Substitutions in an antibody Fv against a Rhizobium monooxygenase

The starting design is an antibody Fv modelled against antibiotic biosynthesis monooxygenase from Rhizobium, which it meets through its heavy-chain loops.

Starting design: VH: EVQLLESGGGLVQPGGSLRLSCAASGFVFFIFRMSWVRQAPGKGLEWVSSISMAGKYTYYADSVKGRFTISRDNSKNTLYLQMNSLRAEDTAVYYCARVAVYWEGRDLYIDVWGQGTTVTVSS VL: QAVLTQPASLSASPGASASLTCTLRSGFNVGEYAVYWYQQKPGSPPQYLLRYKSDSSKQQGSGVPSRFSGSKDASANAGILLISGLQSEDEADYYCMIWHSNRLVFGGGTKLTVL

Target: MSQQLTVIAHLVTWPEKVDEAKTAMLLLIEKTRSEDGCVDYDLHQDNDNPMEFTFYEIWKNRQAWEEHMEMPYLKEFVARGDEFFEIEPKIRFMAMISGRR

Co-folded model of the target and the binder:
């Protein structure tokens, strides 16, 4: 039985910032996956709307995610958020109830 | 628990200045748009100002534009409202407000309110 | 002219239903906007109640009883907050709001009296 935390973060870029924002988000992947509390950290782009992105994240617990949000590279990225994103991100916190394969 | 705690209200003369603060806790402050909303005695709610997550974009009601400045310090989890050239009609309770996104519609709304701080502009 | 207009007051009996309207000014089409509702009791800050854009696009605020619901009257260009099974604690001021052009636009509020 998992006490893991699922985080779904939805983002929409400015139309002219798709490529720049995608590059910046992809740079987070390797660093974030190296964090001790990170179970999964995957970036998705919508198949129909290239401005829309979703992070699918699994963390060992809520504290691990909060520690991630304090990482210098994450803070540096979020400080540029107004450059990349048309609106603030939508973040959902969920529990996996089906289990992992 | 999510909390917004305003401070800095008080009695001030017309033409004076006042700075409001809002201390945020219980959530990741720097990923949220923030707003100030005021309510004059016996009156309705009036949106005053909003600020984007990184502070680059600011928006103001016409009634305060040029006199009020919204800002934030993400390292201190604090929202500010600098109020200059105060007038009697600025007398109100000022609420700090967290703005949330309804993703499918991309519309924004207030999901969390502070307790408010009272500003009285009187000679 | 105000963008959102609400009647100043409304009275209803315990156990009855109250229908609070939020009329958009000419030039705004209520079908294009999600209408947000807030409840404010005396001496307290407002609290988020619910959002209604359509039956497939709506949201109930956390802990808000299902007897609170949203709808629209397109012919009146109005959002509607319906409160069924009125209870004495429903006595409060109710505000509608829309998101428009990077602004949070509030109605003037309706004082609901439950007698």

All structures are computed, and every effect on binding is a model's assessment of the interface rather than a measurement. Binder residues carry H: (heavy) or L: (light), and target residues have no prefix. Numbering is sequential along each chain.

In CDR-H1, H:V28 and H:F30 cover a helical patch comprising W65, M69, K75 and V78, while H:R33 forms a salt bridge with E88. CDR-H2 gathers around D82. CDR-H3 lies along the target's strands, with H:W103 against H10, L11, V12 and K90.

1. H:M53F lowers predicted affinity. The ring keeps this CDR-H2 position in contact with G81, E88 and P89, but the backbone hydrogen bond to E88 disappears, as does the contact between H:V101 and E88. In this background, rigid phenylalanine may settle less easily than flexible methionine, and the starting design is retained.

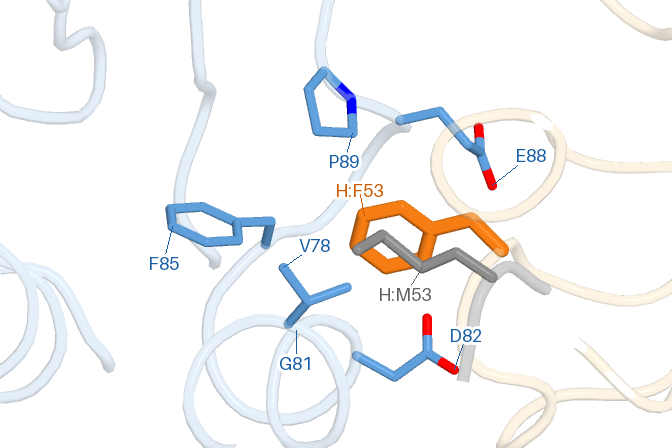
H:M53F beside target V78, G81, E88 and P89, with the old side chain gray, the new one orange and target residues blue. Throughout, dashed lines are the polar contacts of just the one model drawn; only those that persist from model to model count as bonds in the text.

2. H:R106N scores above the starting design and is carried forward. In CDR-H3, arginine lies against V12 and I87 and pairs with E52; asparagine keeps I87 and hydrogen-bonds to K90. H:W103 trades L11 and V12 for I8 and a backbone hydrogen bond to K90, and H:V101 gains packing against K90. Removing the long arginine may let the loop sit better along this strand, outweighing the lost salt bridge.

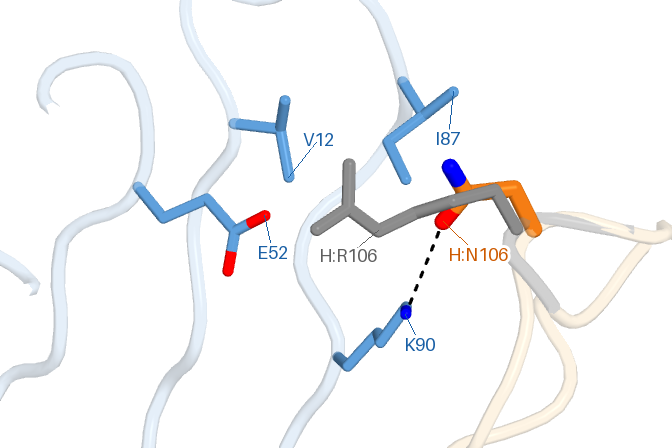
H:R106N with target V12, E52, I87 and K90.

3. H:F30Y/H:M53F strengthens the modelled interaction and becomes the best design so far. Tyrosine preserves the CDR-H1 contacts with M69, K75 and V78 and adds a hydrogen bond to the M69 backbone. H:F53 now keeps the backbone bond to E88 while extending to V78 and D82. Its fit apparently depends on its surroundings, although the gain cannot be assigned to either substitution alone.

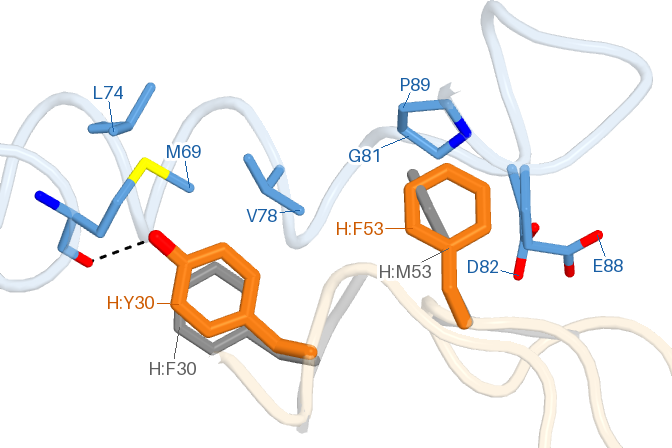
H:F30Y/H:M53F among target M69, V78, D82, E88 and P89.

4. H:Y30F/H:W103F leaves predicted affinity about the same and is not adopted. H:F30 loses the hydrogen bond to M69. H:F103 gives up I8 and H10 but holds K90, I91 and R92, while H:E104 gains a salt bridge with R92. Either the lost contacts matter little or the new pairing offsets them.

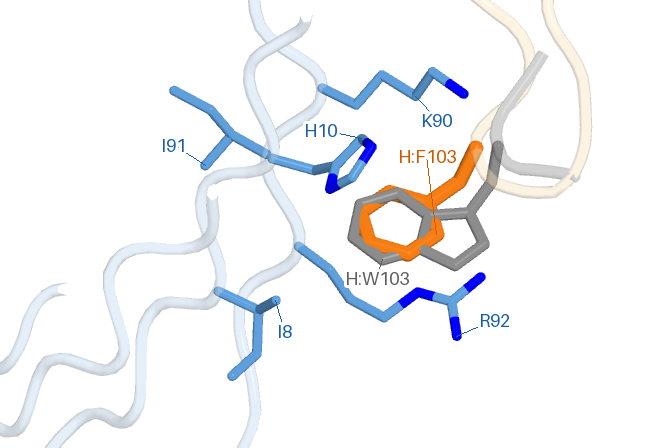
H:W103F near target I8, H10, K90, I91 and R92.

5. H:F53K/H:A54N/H:W103E is predicted to be severely damaging. The binder cannot be placed reliably, so its new contacts are unknown. Charged side chains replace the rings that cover V78 and P89 on one side and I8 and I91 on the other, and a larger residue replaces alanine beside D82. Lost hydrophobic packing is a plausible cause, but the effects cannot be separated.

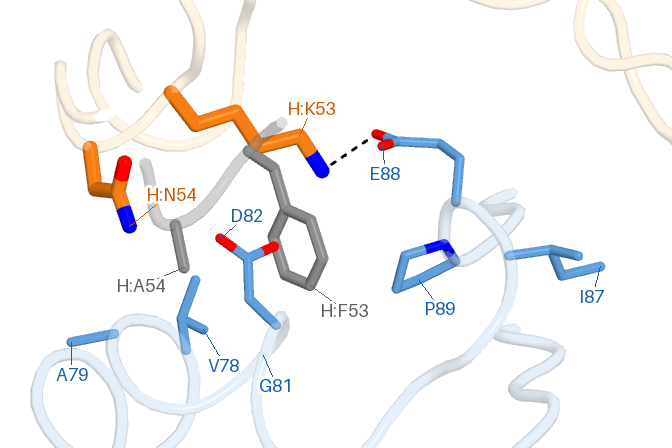
H:F53K/H:A54N with target V78, D82, E88 and P89.

6. H:F32Y/H:W103F scores level with the best design so far, which stays in place. Either ring at heavy position 32 only grazes E88. H:F103 again loses I8 and H10 while keeping its backbone bond to K90 and its packing from K90 to R92, suggesting that a smaller aromatic residue suffices.

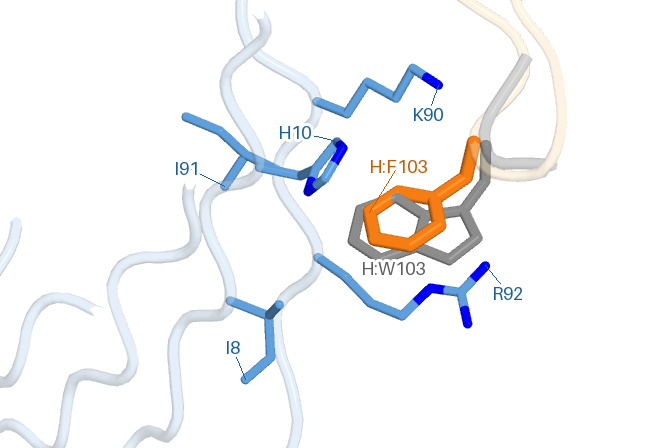
H:W103F beside target I8, H10 and K90 to R92.

7. H:S52T is predicted to be tolerated, without benefit, and is not kept. Serine and threonine each offer a hydroxyl, and both hydrogen-bond to D82 from CDR-H2. The added methyl group finds no new contact.

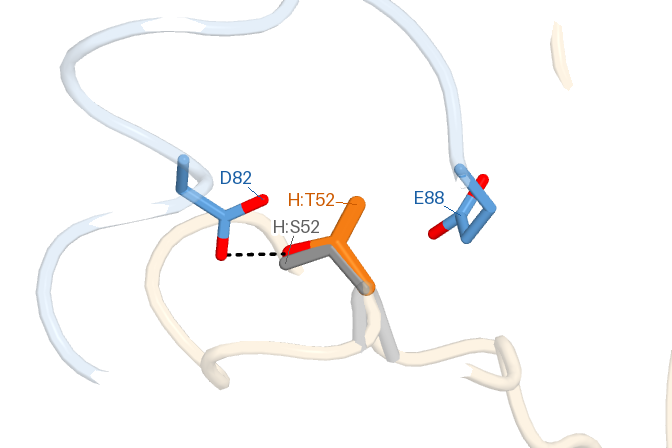
H:S52T with target D82 and E88.

8. With H:A54R, predicted affinity is much lower. Alanine sits against D82 and bonds to it through the backbone. Arginine touches A79 and D82 but loses that bond, and H:Y57 parts from W14. A long side chain probably crowds this close approach to the helix and disturbs the surrounding loop, so alanine remains.

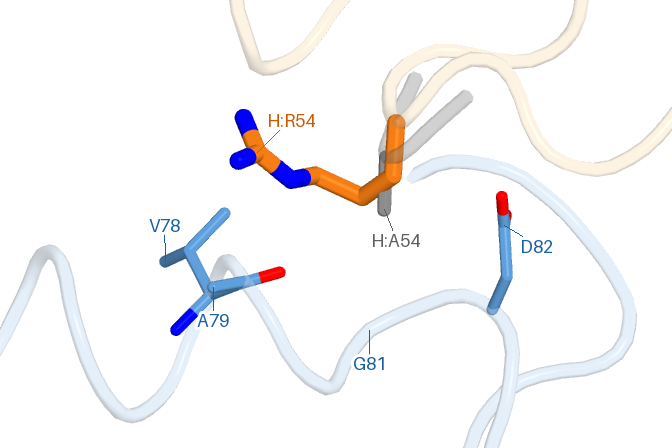
H:A54R against target V78, A79, G81 and D82.

9. H:F32E/H:F53Y/H:N106Q scores far below the best design so far. No dependable arrangement of the complex emerges, so contacts cannot explain the drop. Glutamate could repel the nearby E88, the tyrosine hydroxyl may fit poorly among V78, G81 and P89, and glutamine lengthens the side chain that bonds to K90. None of these possibilities is isolated.

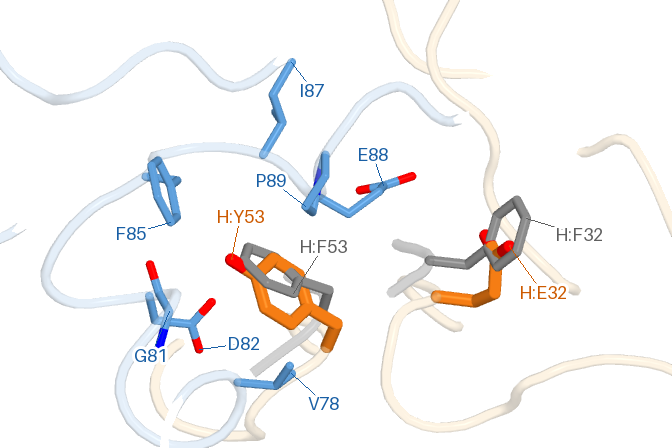
H:F32E/H:F53Y near target V78, G81, E88 and P89.

10. H:R33K/H:L108W makes the modelled interaction much weaker. Lysine preserves the salt bridge with E88, while tryptophan in CDR-H3 contacts E88 in place of leucine's I87. Backbone bonds from H:F53 to E88 and H:A54 to D82 disappear, and H:V101 loses I87. The added bulk or the altered charged group may shift the loops; keeping the salt bridge is evidently insufficient.

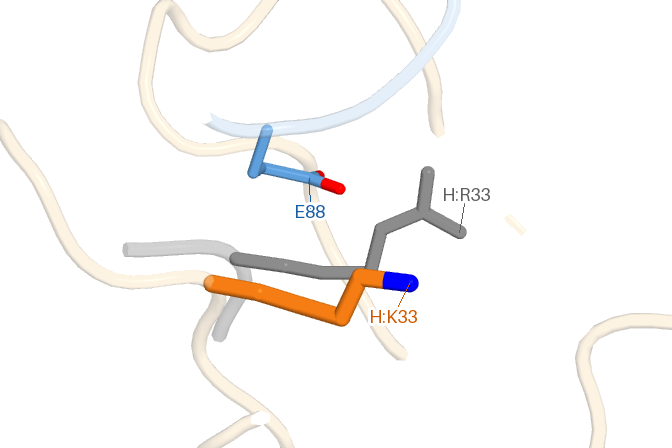
H:R33K with target E88.

11. H:F32L/H:S52R/L:W99D is predicted to be advantageous and becomes the best design so far. Where serine only hydrogen-bonds to D82, H:R52 forms a salt bridge with it, lies against D82 and E86, and bonds to the backbones of F85 and E86. H:Y57 gains a backbone bond to D82 as H:A54 loses its own; H:A54 also gains G81, and H:L108 leaves I87. Arginine's reach and positive charge suit this acidic stretch, making it a likely contributor, though it is not tested alone. Heavy position 32 stays marginal, and neither residue at position 99 in CDR-L3 contacts the target consistently.

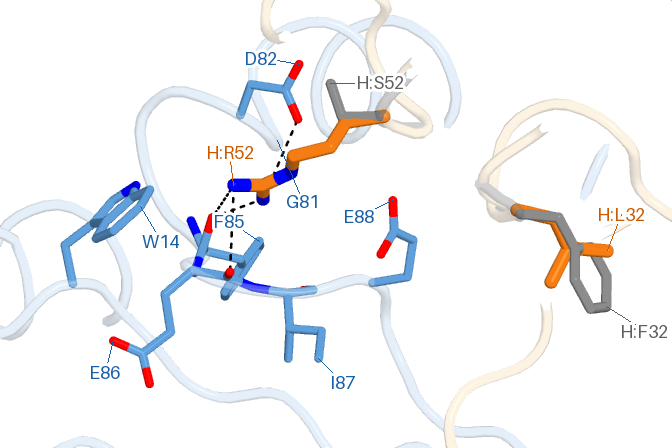
H:F32L/H:S52R with target D82, F85, E86 and E88.

12. The reversion H:L32F has little effect on predicted affinity, and leucine stays. Both residues merely brush E88, although H:R52 gains a salt bridge with E88 in this variant. Leucine therefore seems unnecessary for the preceding gain.

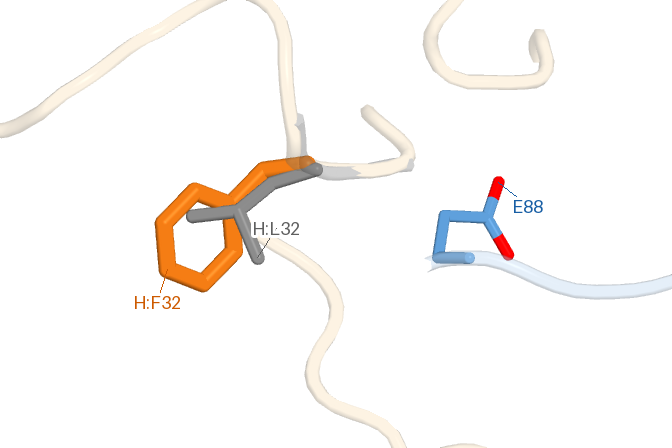
H:L32F beside target E88.

13. H:I31V/H:R52N is expected to hurt binding. Valine exchanges isoleucine's packing against P89 for glancing contacts. Asparagine hydrogen-bonds to D82 but lacks the salt bridge and the bonds to F85 and E86, and H:G55 and H:Y57 lose their backbone bonds to D82. This supports a role for arginine, although the shorter CDR-H1 side chain may share responsibility.

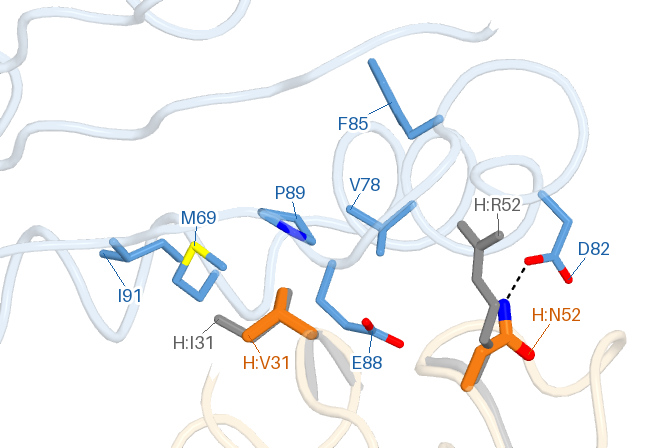
H:I31V/H:R52N among target D82, F85, E88 and P89.

14. H:W103F alone is predicted to be neutral, and tryptophan is retained. Phenylalanine loses I8 but keeps the backbone bond to K90 and the packing against K90, I91 and R92. H:Y57 also loses its backbone bond to D82. Covering the K90 to R92 strand appears to matter more than reaching I8.

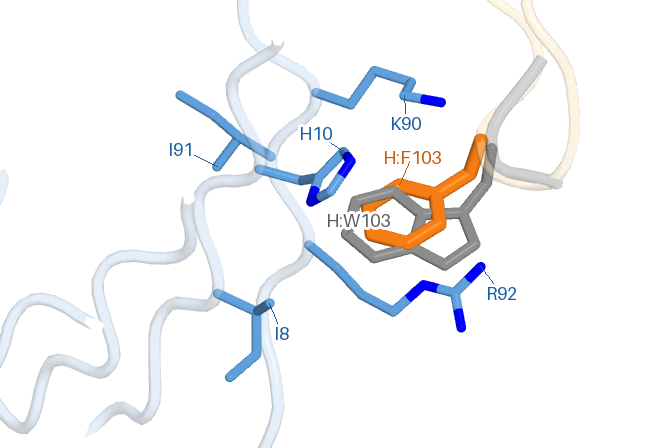
H:W103F with target I8, H10, K90, I91 and R92.

15. H:G105P leaves the modelled interaction about as strong and is not carried forward. Proline, which has no backbone amide hydrogen, loses glycine's bond to K90 and makes no lasting target contact. H:N106 loses I87 while H:W103 gains H10, so this part of CDR-H3 seems able to adjust at little cost.

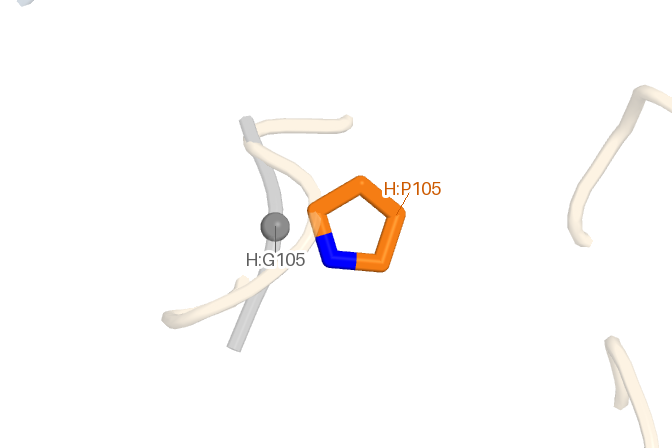
H:G105P, with no target residue close enough to be drawn.

16. Predicted affinity falls sharply with H:V101E/H:W103N/H:G105E. Valine's packing against I87 and K90 gives way to a negative charge close to E88. H:N103 keeps the backbone bond to K90 but none of the ring's packing, and H:E105 loses glycine's bond to K90. Charge repulsion and lost nonpolar contact probably both contribute.

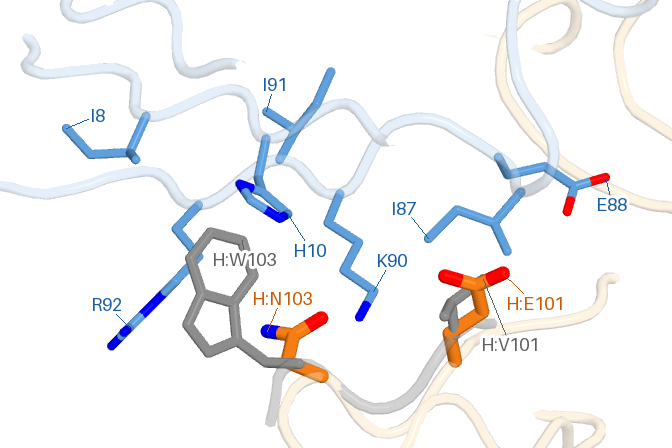
H:V101E/H:W103N near target I87, E88, K90, I91 and R92.

17. H:N106I scores about the same as the best design so far and is not adopted. Isoleucine keeps the contact with I87 but gives up the hydrogen bond to K90, and H:Y57 loses its backbone bond to D82. The earlier benefit of H:R106N may thus owe more to removing arginine than to asparagine's hydrogen bond.

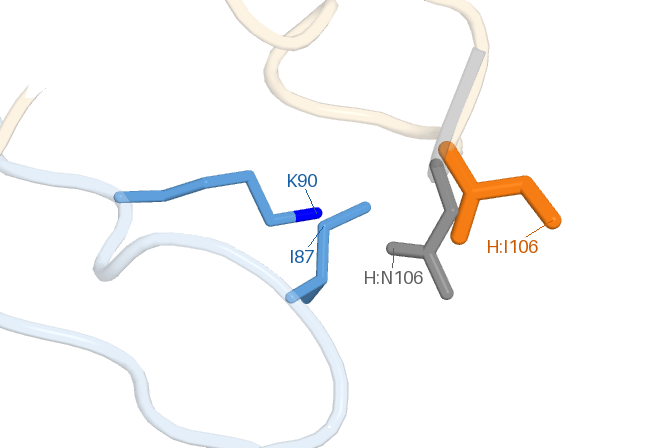
H:N106I with target I87 and K90.

The best design overall is variant 11, which carries H:F30Y/H:F32L/H:S52R/H:M53F/H:R106N/L:W99D. Its predicted affinity is much higher than that of the starting design, and its interface is modelled with confidence.

Final design: VH: EVQLLESGGGLVQPGGSLRLSCAASGFVFYILRMSWVRQAPGKGLEWVSSIRFAGKYTYYADSVKGRFTISRDNSKNTLYLQMNSLRAEDTAVYYCARVAVYWEGNDLYIDVWGQGTTVTVSS VL: QAVLTQPASLSASPGASASLTCTLRSGFNVGEYAVYWYQQKPGSPPQYLLRYKSDSSKQQGSGVPSRFSGSKDASANAGILLISGLQSEDEADYYCMIDHSNRLVFGGGTKLTVL

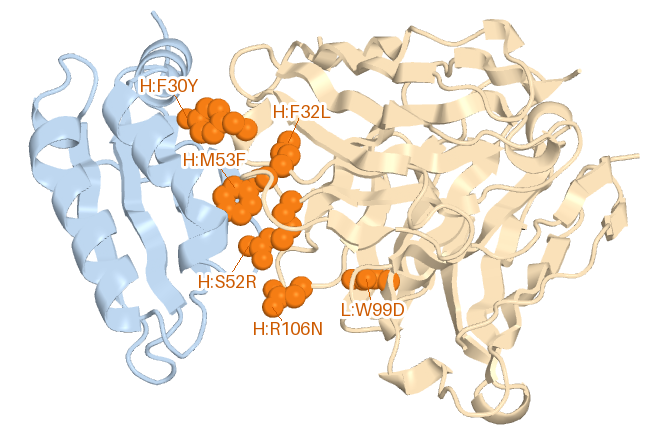
The final complex, with the target pale blue, the binder pale orange and side chains that differ from the start as orange spheres.

The predictions favor a binder that meets the target's acidic stretch with positive charge and covers the flanking surfaces with nonpolar side chains. At the center, H:R52 engages D82 and the F85 and E86 backbones, H:R33 pairs with E88, and a small residue at heavy position 54 appears to let CDR-H2 close around D82. Aromatic residues suit heavy position 30, against M69, K75 and V78, and position 53, against V78, G81 and P89, though the latter depends on its background. Along I87 to R92, the favored CDR-H3 has nonpolar H:V101, tryptophan or phenylalanine at 103, and asparagine or isoleucine rather than arginine at 106.

The clearest feature to avoid is arginine at heavy position 54. On the evidence of combined substitutions, the predictions also disfavor charged replacements for the rings at 53 and 103, acidic residues near E88, shortening both H:I31 and H:R52, and pairing lysine at 33 with tryptophan at 108.